Scientist: A tryptophan sits on a helix at this site, beside a run of strands and a positively charged loop. The target is a nitroreductase family deazaflavin-dependent oxidoreductase from Pseudomonadota.

Its sequence is: MIFLLRSPLHGLWSDSLMLITFKGRKSGKNFTTPVRYIQTDGTVRCFTGSENQWWRNLRGGANVVLRIRGKDRPYKAVAIDTNPEEVKKWLAYYLELFPQDAAYHDIKLNKDKAPLEGDLERASHEAIAVVADLPGGSHGDDD

The starting 64-residue minibinder is: MDIFDLLLKYGIITNVPFHYNYDKDLKEFLKKKGLKLEDMTKEDAEEFVKYIKEKYKKDDKLYE

Here is the predicted structure of the unmutated complex.
Amino acid sequence: MIFLLRSPLHGLWSDSLMLITFKGRKSGKNFTTPVRYIQTDGTVRCFTGSENQWWRNLRGGANVVLRIRGKDRPYKAVAIDTNPEEVKKWLAYYLELFPQDAAYHDIKLNKDKAPLEGDLERASHEAIAVVADLPGGSHGDDD
Amino acid sequence: MDIFDLLLKYGIITNVPFHYNYDKDLKEFLKKKGLKLEDMTKEDAEEFVKYIKEKYKKDDKLYE
């Protein structure tokens, strides 16, 4: 068989997921995970719970490979673990786009699919934002 | 197509990366189920993710 047919049904779903590949600080081994992301002005963001130890490899910045829309590209990524106000801002924006992911953060949604404020406040202290940019900046990047 | 492409196709998110030796785990899983990778359903892929998470959940140094 040549390949599975591309489903026109939900290209939106695959367009919202990426693979992030990073190296372990001690092992040098590559680790890969699928995550949902947002991208604004060339900057890619995704989120993980602070209890998931892998983000520690990105504390202080690291080179990663992101597979977005089938293309692998190198990025510089940093984990944000010390600024819950910034995390809250971007997590709220993320959940406006992807309310289905609220459960990963123990966030309940109201009838309007908006996060309950108490849950969002709590999650902003428990979540880590991973922020990635192309090397050499995003100025002049095309989409 | 590899397992990550399949996860992306099915919209499956993991909260933790796979072990770097995941290919061995995948082969063991497929053999146990009597499946080929190309025949995995979304449910099979979710089951594989659970299997990996359980197998490695106590390894605090896994991702270092």

Colleague: All the structures and binding effects we discuss are computed, and none is measured. The binder's first helix lies against target Leu17 and Leu19, the following loop runs along target Thr32 to Pro34, and the tail reaches target Trp54 and Lys26. Each candidate mutates the baseline, the best binder so far, and the partners it touches are always target residues.

Scientist: Binder Tyr20 rests on Lys29 and Phe31, and Tyr63 on Phe31 and Trp54. Do Y20K and Y63F favour complex formation?

Colleague: Predicted formation is unaffected, so the baseline stays. Lys20 has no lasting partner and Phe63 leaves Trp54, suggesting those contacts are dispensable.

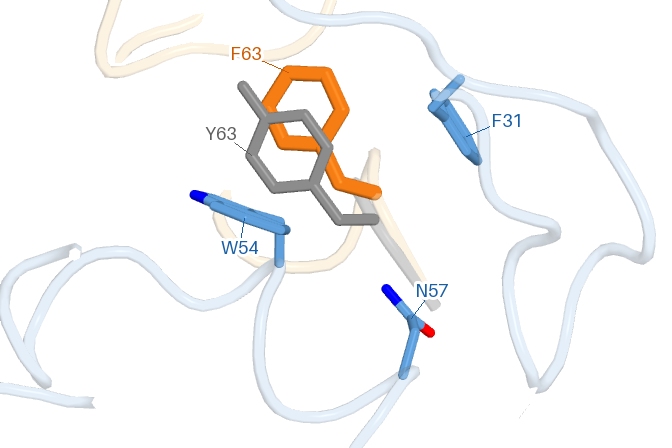
Y63F is shown with the old side chain gray, the new one orange, and target Phe31, Trp54 and Asn57 blue. Here and below, any dashes link polar atoms that lie close in one sampled model; the text goes by what most predictions agree on, which may be fewer bonds.

Scientist: Binder Leu7 touches Pro34, while Lys9 has no regular partner. Does the L7I, K9Y candidate show enhanced affinity?

Colleague: No, predicted affinity is greatly diminished, with no reliable binding arrangement. Beta-branched isoleucine may suit the helix poorly, but either mutation could be responsible.

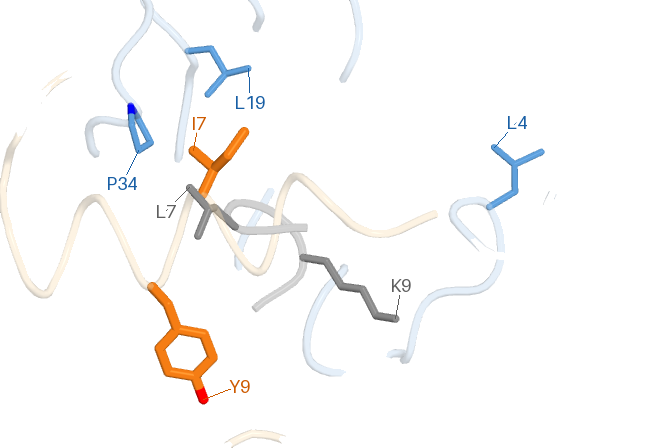
L7I and K9Y appear with target Leu4, Leu19 and Pro34.

Scientist: Would Y20P and E46K tighten or loosen the grip? They replace the ring on Lys29 and Phe31, and a glutamate outside the interface.

Colleague: Neither, likely, and the baseline stands. Modelled Pro20 keeps both partners, so an aromatic ring seems unnecessary there.

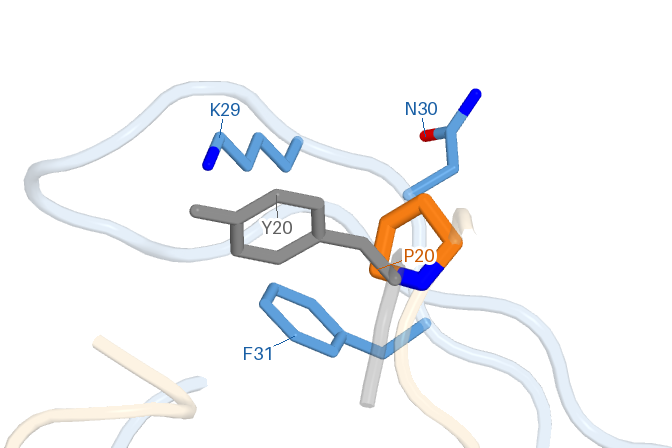
Y20P appears with target Lys29, Asn30 and Phe31.

Scientist: Binder Leu7 meets Pro34, and Leu8 meets Leu17 and Leu19. Where does the L7R, L8K candidate stand?

Colleague: Far behind the baseline in predicted binding, with no dependable placement. Burying charges against that greasy patch is probably costly.

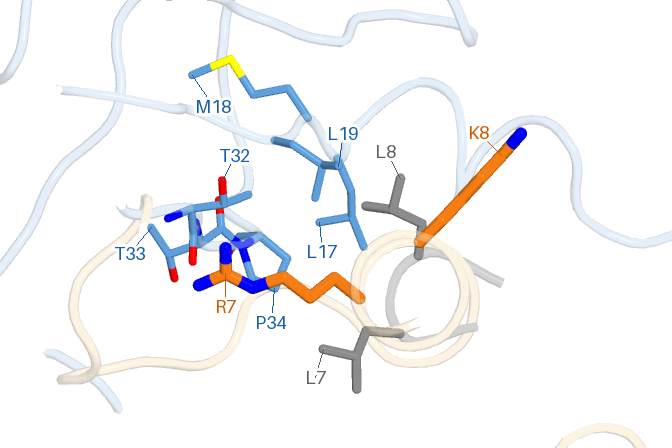
L8K and L7R are overlaid on the earlier pose, near target Leu17, Leu19 and Pro34.

Scientist: L8W changes that same Leu8, and P17Y replaces a proline against Phe22, Thr33 and Trp54. Do they sacrifice binding strength?

Colleague: Yes, much predicted strength is lost, and the binder's position is uncertain. The large rings may not fit where the smaller residues sit.

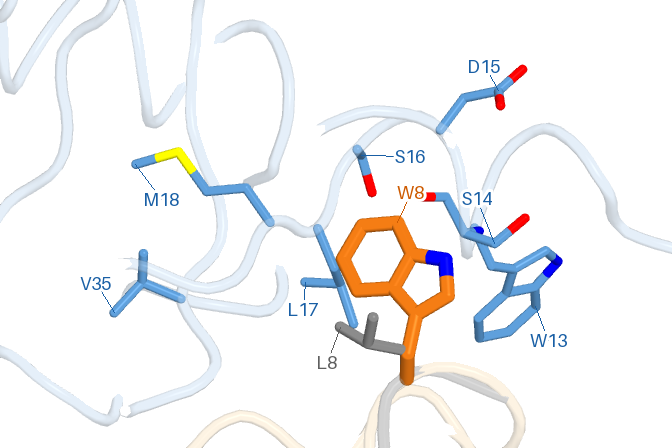
L8W is overlaid on the earlier pose, near target Trp13, Leu17 and Met18.

Scientist: Binder Ile13 touches Leu17, Val35, Arg36 and Tyr104. Val16 and Pro17 both meet Thr33, and Glu64 binds Lys26 and Ser27. Is complex formation favoured by I13R, V16N, P17I and E64Y?

Colleague: It is predicted to be disfavoured. Arg13 pairs with Asp101 but approaches the like-charged Arg36, Ile17 only grazes Thr33, and Tyr64 loses the salt bridge and hydrogen bonds. Any of these could contribute.

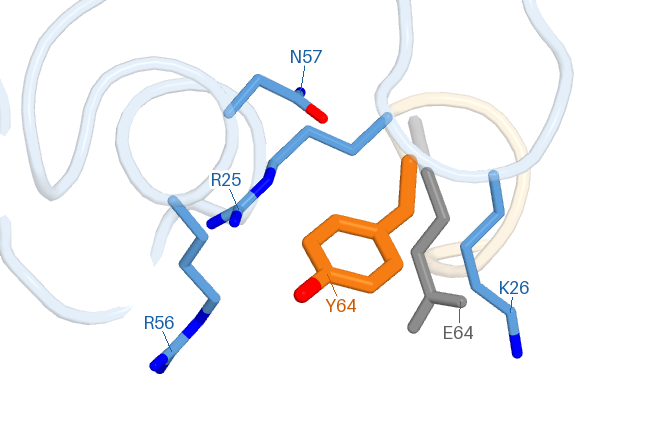
E64Y appears with target Arg25, Lys26 and Arg56.

Scientist: Consider V16P, M40F, D60N and Y63H. The Val16 backbone bonds to Thr33, Met40 has no partner, Asp60 brushes Gln53, and Tyr63 covers Phe31 and Trp54. Is affinity enhanced?

Colleague: No, computed affinity is diminished. His63 keeps the tyrosine's contacts, but Pro16 loses the Thr33 bond, perhaps because proline lacks an amide hydrogen. Its share of the loss is unresolved.

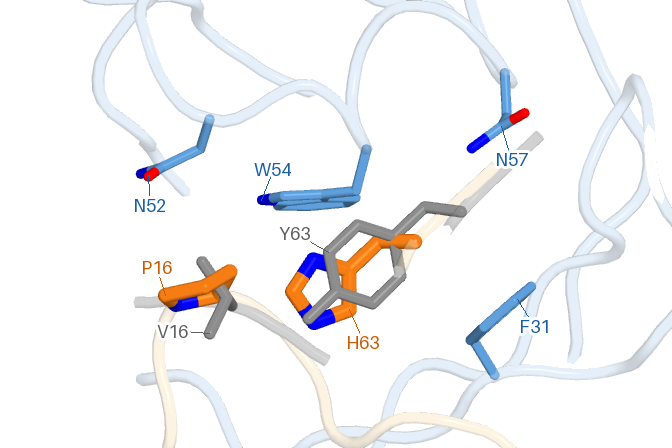
Y63H and V16P appear with target Phe31, Asn52, Trp54 and Asn57.

Scientist: Binder Asp2 grazes Arg67, Phe4 lies on Leu19 and Thr32, and Leu8 and Ile13 share Leu17. Would D2Y, F4H, L8F and I13M tighten the grip?

Colleague: They are expected to loosen it, and no trustworthy arrangement emerges. Reshaping three hydrophobic contacts together may spoil the fit.

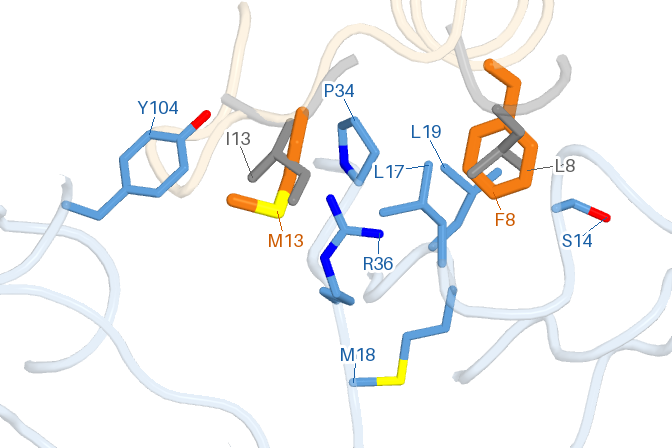
I13M and L8F appear with target Leu17, Leu19 and Tyr104.

Scientist: F4Y, L8F and I13F alter those same three contacts, and N15A trims a residue touching Tyr104. Where does this candidate stand?

Colleague: Far behind in the predictions, again without a clear placement. Extra aromatic bulk may crowd the interface.

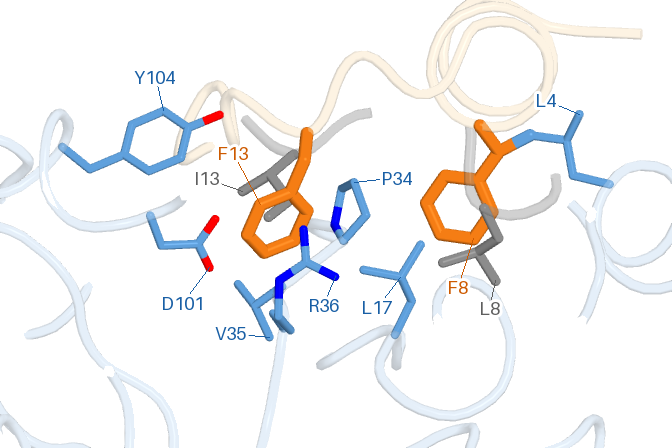
I13F and L8F appear with target Leu17, Arg36 and Tyr104.

Scientist: Binder Ile13 contacts Leu17, Val35, Arg36 and Tyr104, and Tyr63 contacts Phe31 and Trp54. Do I13P and Y63W sacrifice strength?

Colleague: No, predicted strength improves, and both enter the baseline. Pro13 retains Leu17 and Tyr104, and Trp63 keeps the tyrosine's partners. Binder Thr14 and Asn15 gain backbone hydrogen bonds to Pro34, though some Thr33 contacts disappear. Proline may set the loop's shape, but neither mutation is isolated.

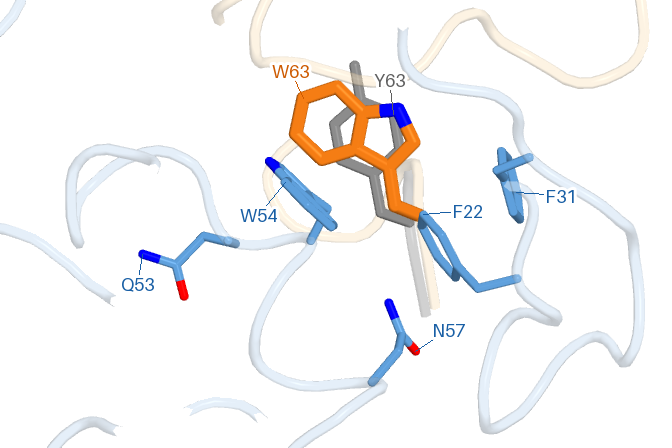
Y63W appears with target Phe31, Trp54 and Asn57.

Scientist: Binder Ile12 only skims Leu17 and Pro34, and Leu62 skims Phe31. Do I12Q and L62V enhance affinity?

Colleague: No, predicted affinity falls sharply, and the bound arrangement is uncertain. Such light contacts do not explain so large a loss.

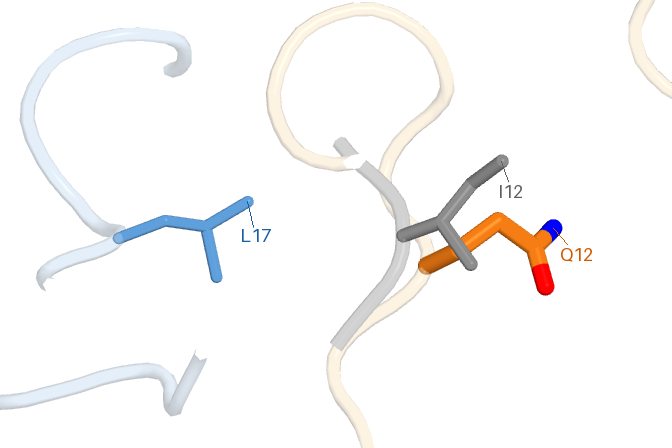
I12Q appears with target Leu17.

Scientist: I12V shortens that same isoleucine, and D60P replaces the aspartate brushing Gln53. Is complex formation favoured or disfavoured?

Colleague: Favoured in the model, making this the baseline. Pro60 settles against Gln53, binder Pro13 gains Val35, and Phe18 gains Pro34. Valine keeps position 12 nonpolar, while proline may steady the tail.

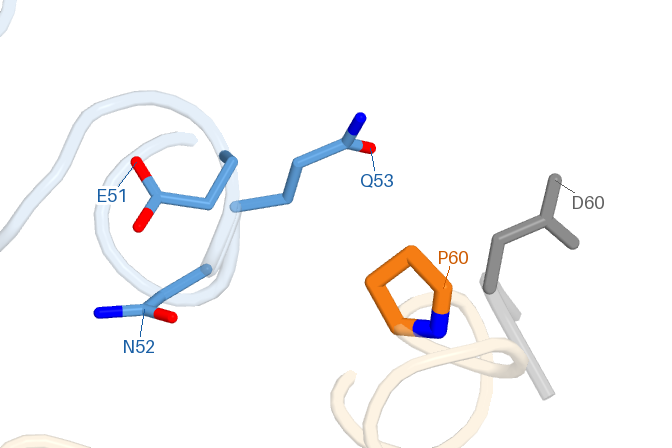
D60P appears with target Glu51, Asn52 and Gln53.

Scientist: Binder Thr14 rests on Pro34 and bonds to its backbone, while Tyr22 has no stable partner. Do T14S and Y22T enhance affinity?

Colleague: No, it is predicted to diminish. Ser14 keeps both interactions, so the contacts offer no explanation. Losing Tyr22 might affect the binder's own fold.

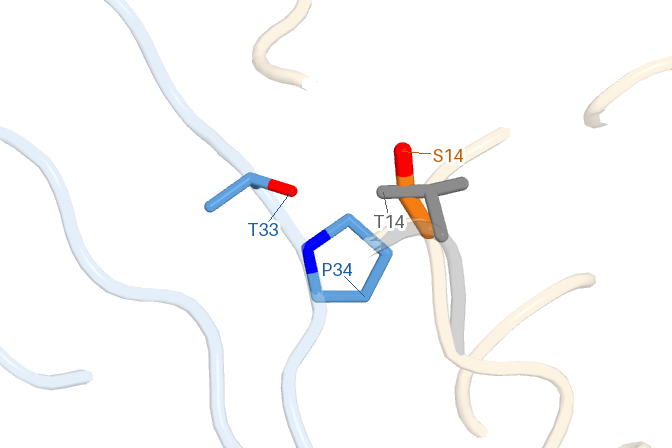
T14S appears with target Thr33 and Pro34.

Scientist: Would Y10L, T14S, N21D and W63Y tighten or loosen the grip? Binder Tyr10 and Asn21 lack partners, Thr14 holds Pro34, and Trp63 lies on Phe31 and Trp54.

Colleague: Tighten it greatly, by prediction, and all four carry forward. Ser14 still holds Pro34, Tyr63 keeps Phe31 but leaves Trp54, and binder Tyr56 gains a hydrogen bond to the Trp54 backbone. The benefit may be indirect, and no single mutation can claim it.

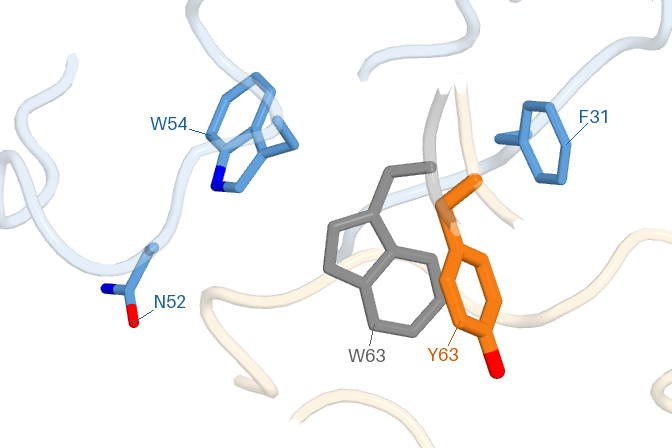
W63Y appears with target Phe31, Asn52 and Trp54.

Scientist: Binder Lys9 now grazes target Ser14, and Glu64 forms salt bridges with Arg25 and Lys26. Where does the K9Y, E64T candidate stand?

Colleague: Far behind in computed binding. Thr64 makes backbone hydrogen bonds but no salt bridges, and Tyr9 finds no steady partner. The lost charge plausibly matters, although both candidates containing K9Y fare badly.

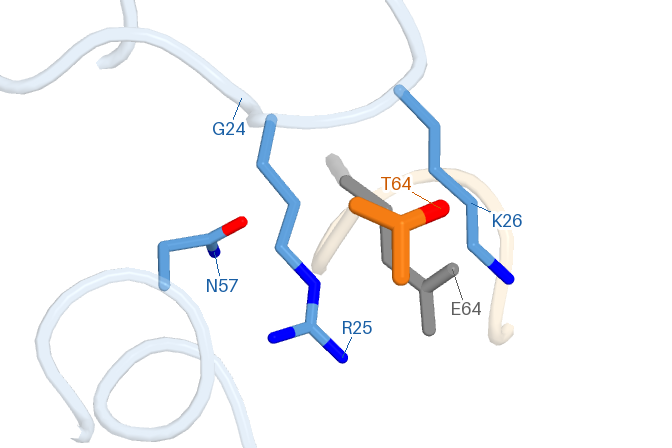
E64T appears with target Gly24, Arg25 and Lys26.

Scientist: Binder Phe18 bonds to the Thr32 backbone and covers Pro34, while Tyr20 touches Lys29 and Phe31. Do F18T and Y20R sacrifice strength?

Colleague: Yes, the predicted loss is large. Thr18 keeps the bond but leaves Pro34, and Arg20 makes no lasting contact. The Lys20 candidate tolerates similar disengagement, so I suspect the missing phenylalanine.

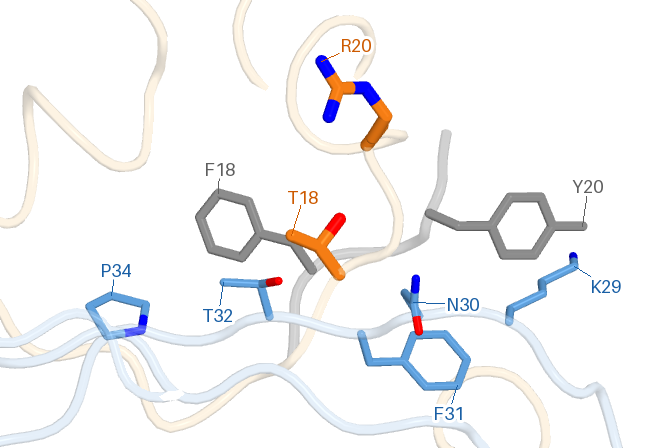
F18T and Y20R appear with target Lys29, Phe31, Thr32 and Pro34.

Scientist: Binder Val12 skims Leu17 and Pro34, and Tyr56 bonds to the backbones of Asn52 and Trp54. Do V12K and Y56G favour complex formation?

Colleague: They strongly disfavour it in the model. Lys12 keeps the light contacts, but Gly56 loses the tyrosine's. Glycine may also weaken its helix, and the added charge could contribute.

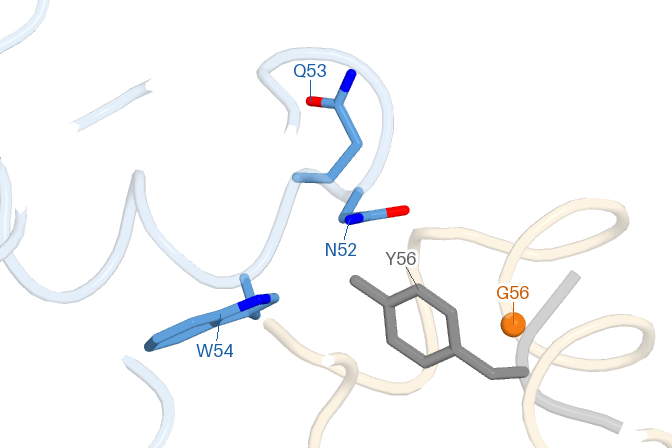
Y56G appears with target Asn52, Gln53 and Trp54.

Scientist: Binder Pro13 rests on target Leu17, and binder Pro17 on Phe22 and Trp54. Do P13T and P17L enhance affinity?

Colleague: No, predicted affinity is much diminished. Thr13 adds a hydrogen bond to Tyr104 and the new leucine adds Phe31, yet binder Asn15 loses its backbone bonds to Pro34 and Trp54. One or both prolines probably hold the loop in register.

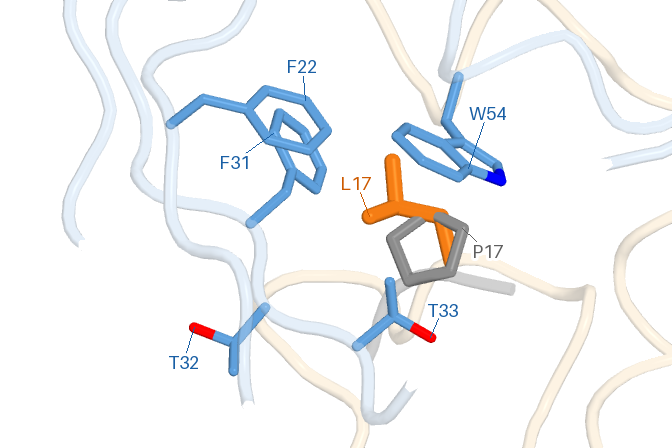
P17L appears with target Phe22, Phe31 and Trp54.

Scientist: Binder Tyr20 lies on Lys29 and Phe31, and Lys50 has no regular partner. Would Y20N and K50E tighten or loosen the grip?

Colleague: Tighten it, as modelled, and both are kept. Asn20 retains both partners and adds a hydrogen bond to the Asn30 backbone. That may explain the gain, though Glu50 could also complement the site's positive charge from a distance.

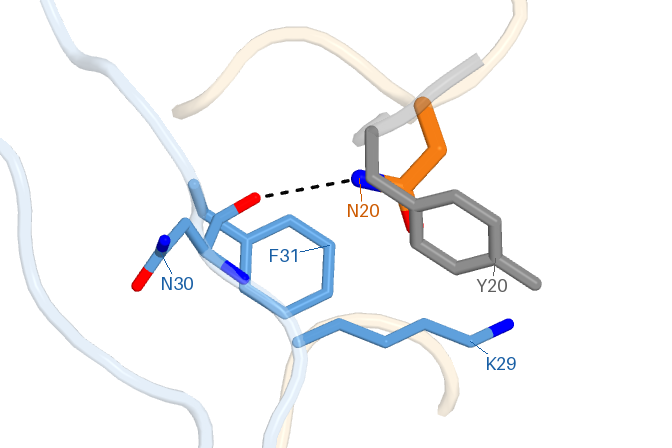
Y20N appears with target Lys29, Asn30 and Phe31.

Scientist: Which design is best overall?

Colleague: That one, predicted to bind far better than the start. It carries Y10L, I12V, I13P, T14S, Y20N, N21D, K50E and D60P.

Its sequence is: MDIFDLLLKLGVPSNVPFHNDYDKDLKEFLKKKGLKLEDMTKEDAEEFVEYIKEKYKKDPKLYE

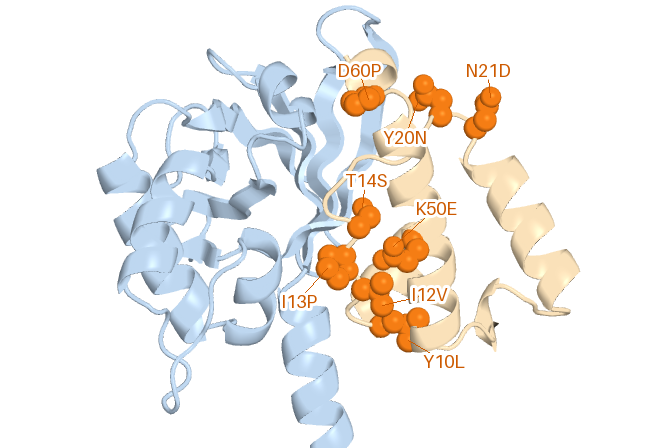
The final complex shows the target pale blue, the binder pale orange, and side chains differing from the start as orange spheres.

Scientist: What does this target want from a binder?

Colleague: The predictions favour hydrophobic Phe4 and Leu8 against the target's leucine patch, with binder Asp5 pairing with Arg67. They favour a loop shaped by Pro13 and Pro17, whose backbone bonds to target Pro34 and Thr32, with aromatic Phe18 over Pro34 and small, polar Asn20 reaching Asn30. Further along the binder, Tyr56 offers a hydroxyl to the backbone around Trp54, a ring at 63 covers Phe31, and acidic Glu64 meets Lys26.

They discourage charge or extra bulk at binder position 8, polar residues at 12, replacing both interface prolines at 13 and 17, and stripping Phe18, Tyr56 or Glu64. Because the mutations come in groups, each preference remains an inference.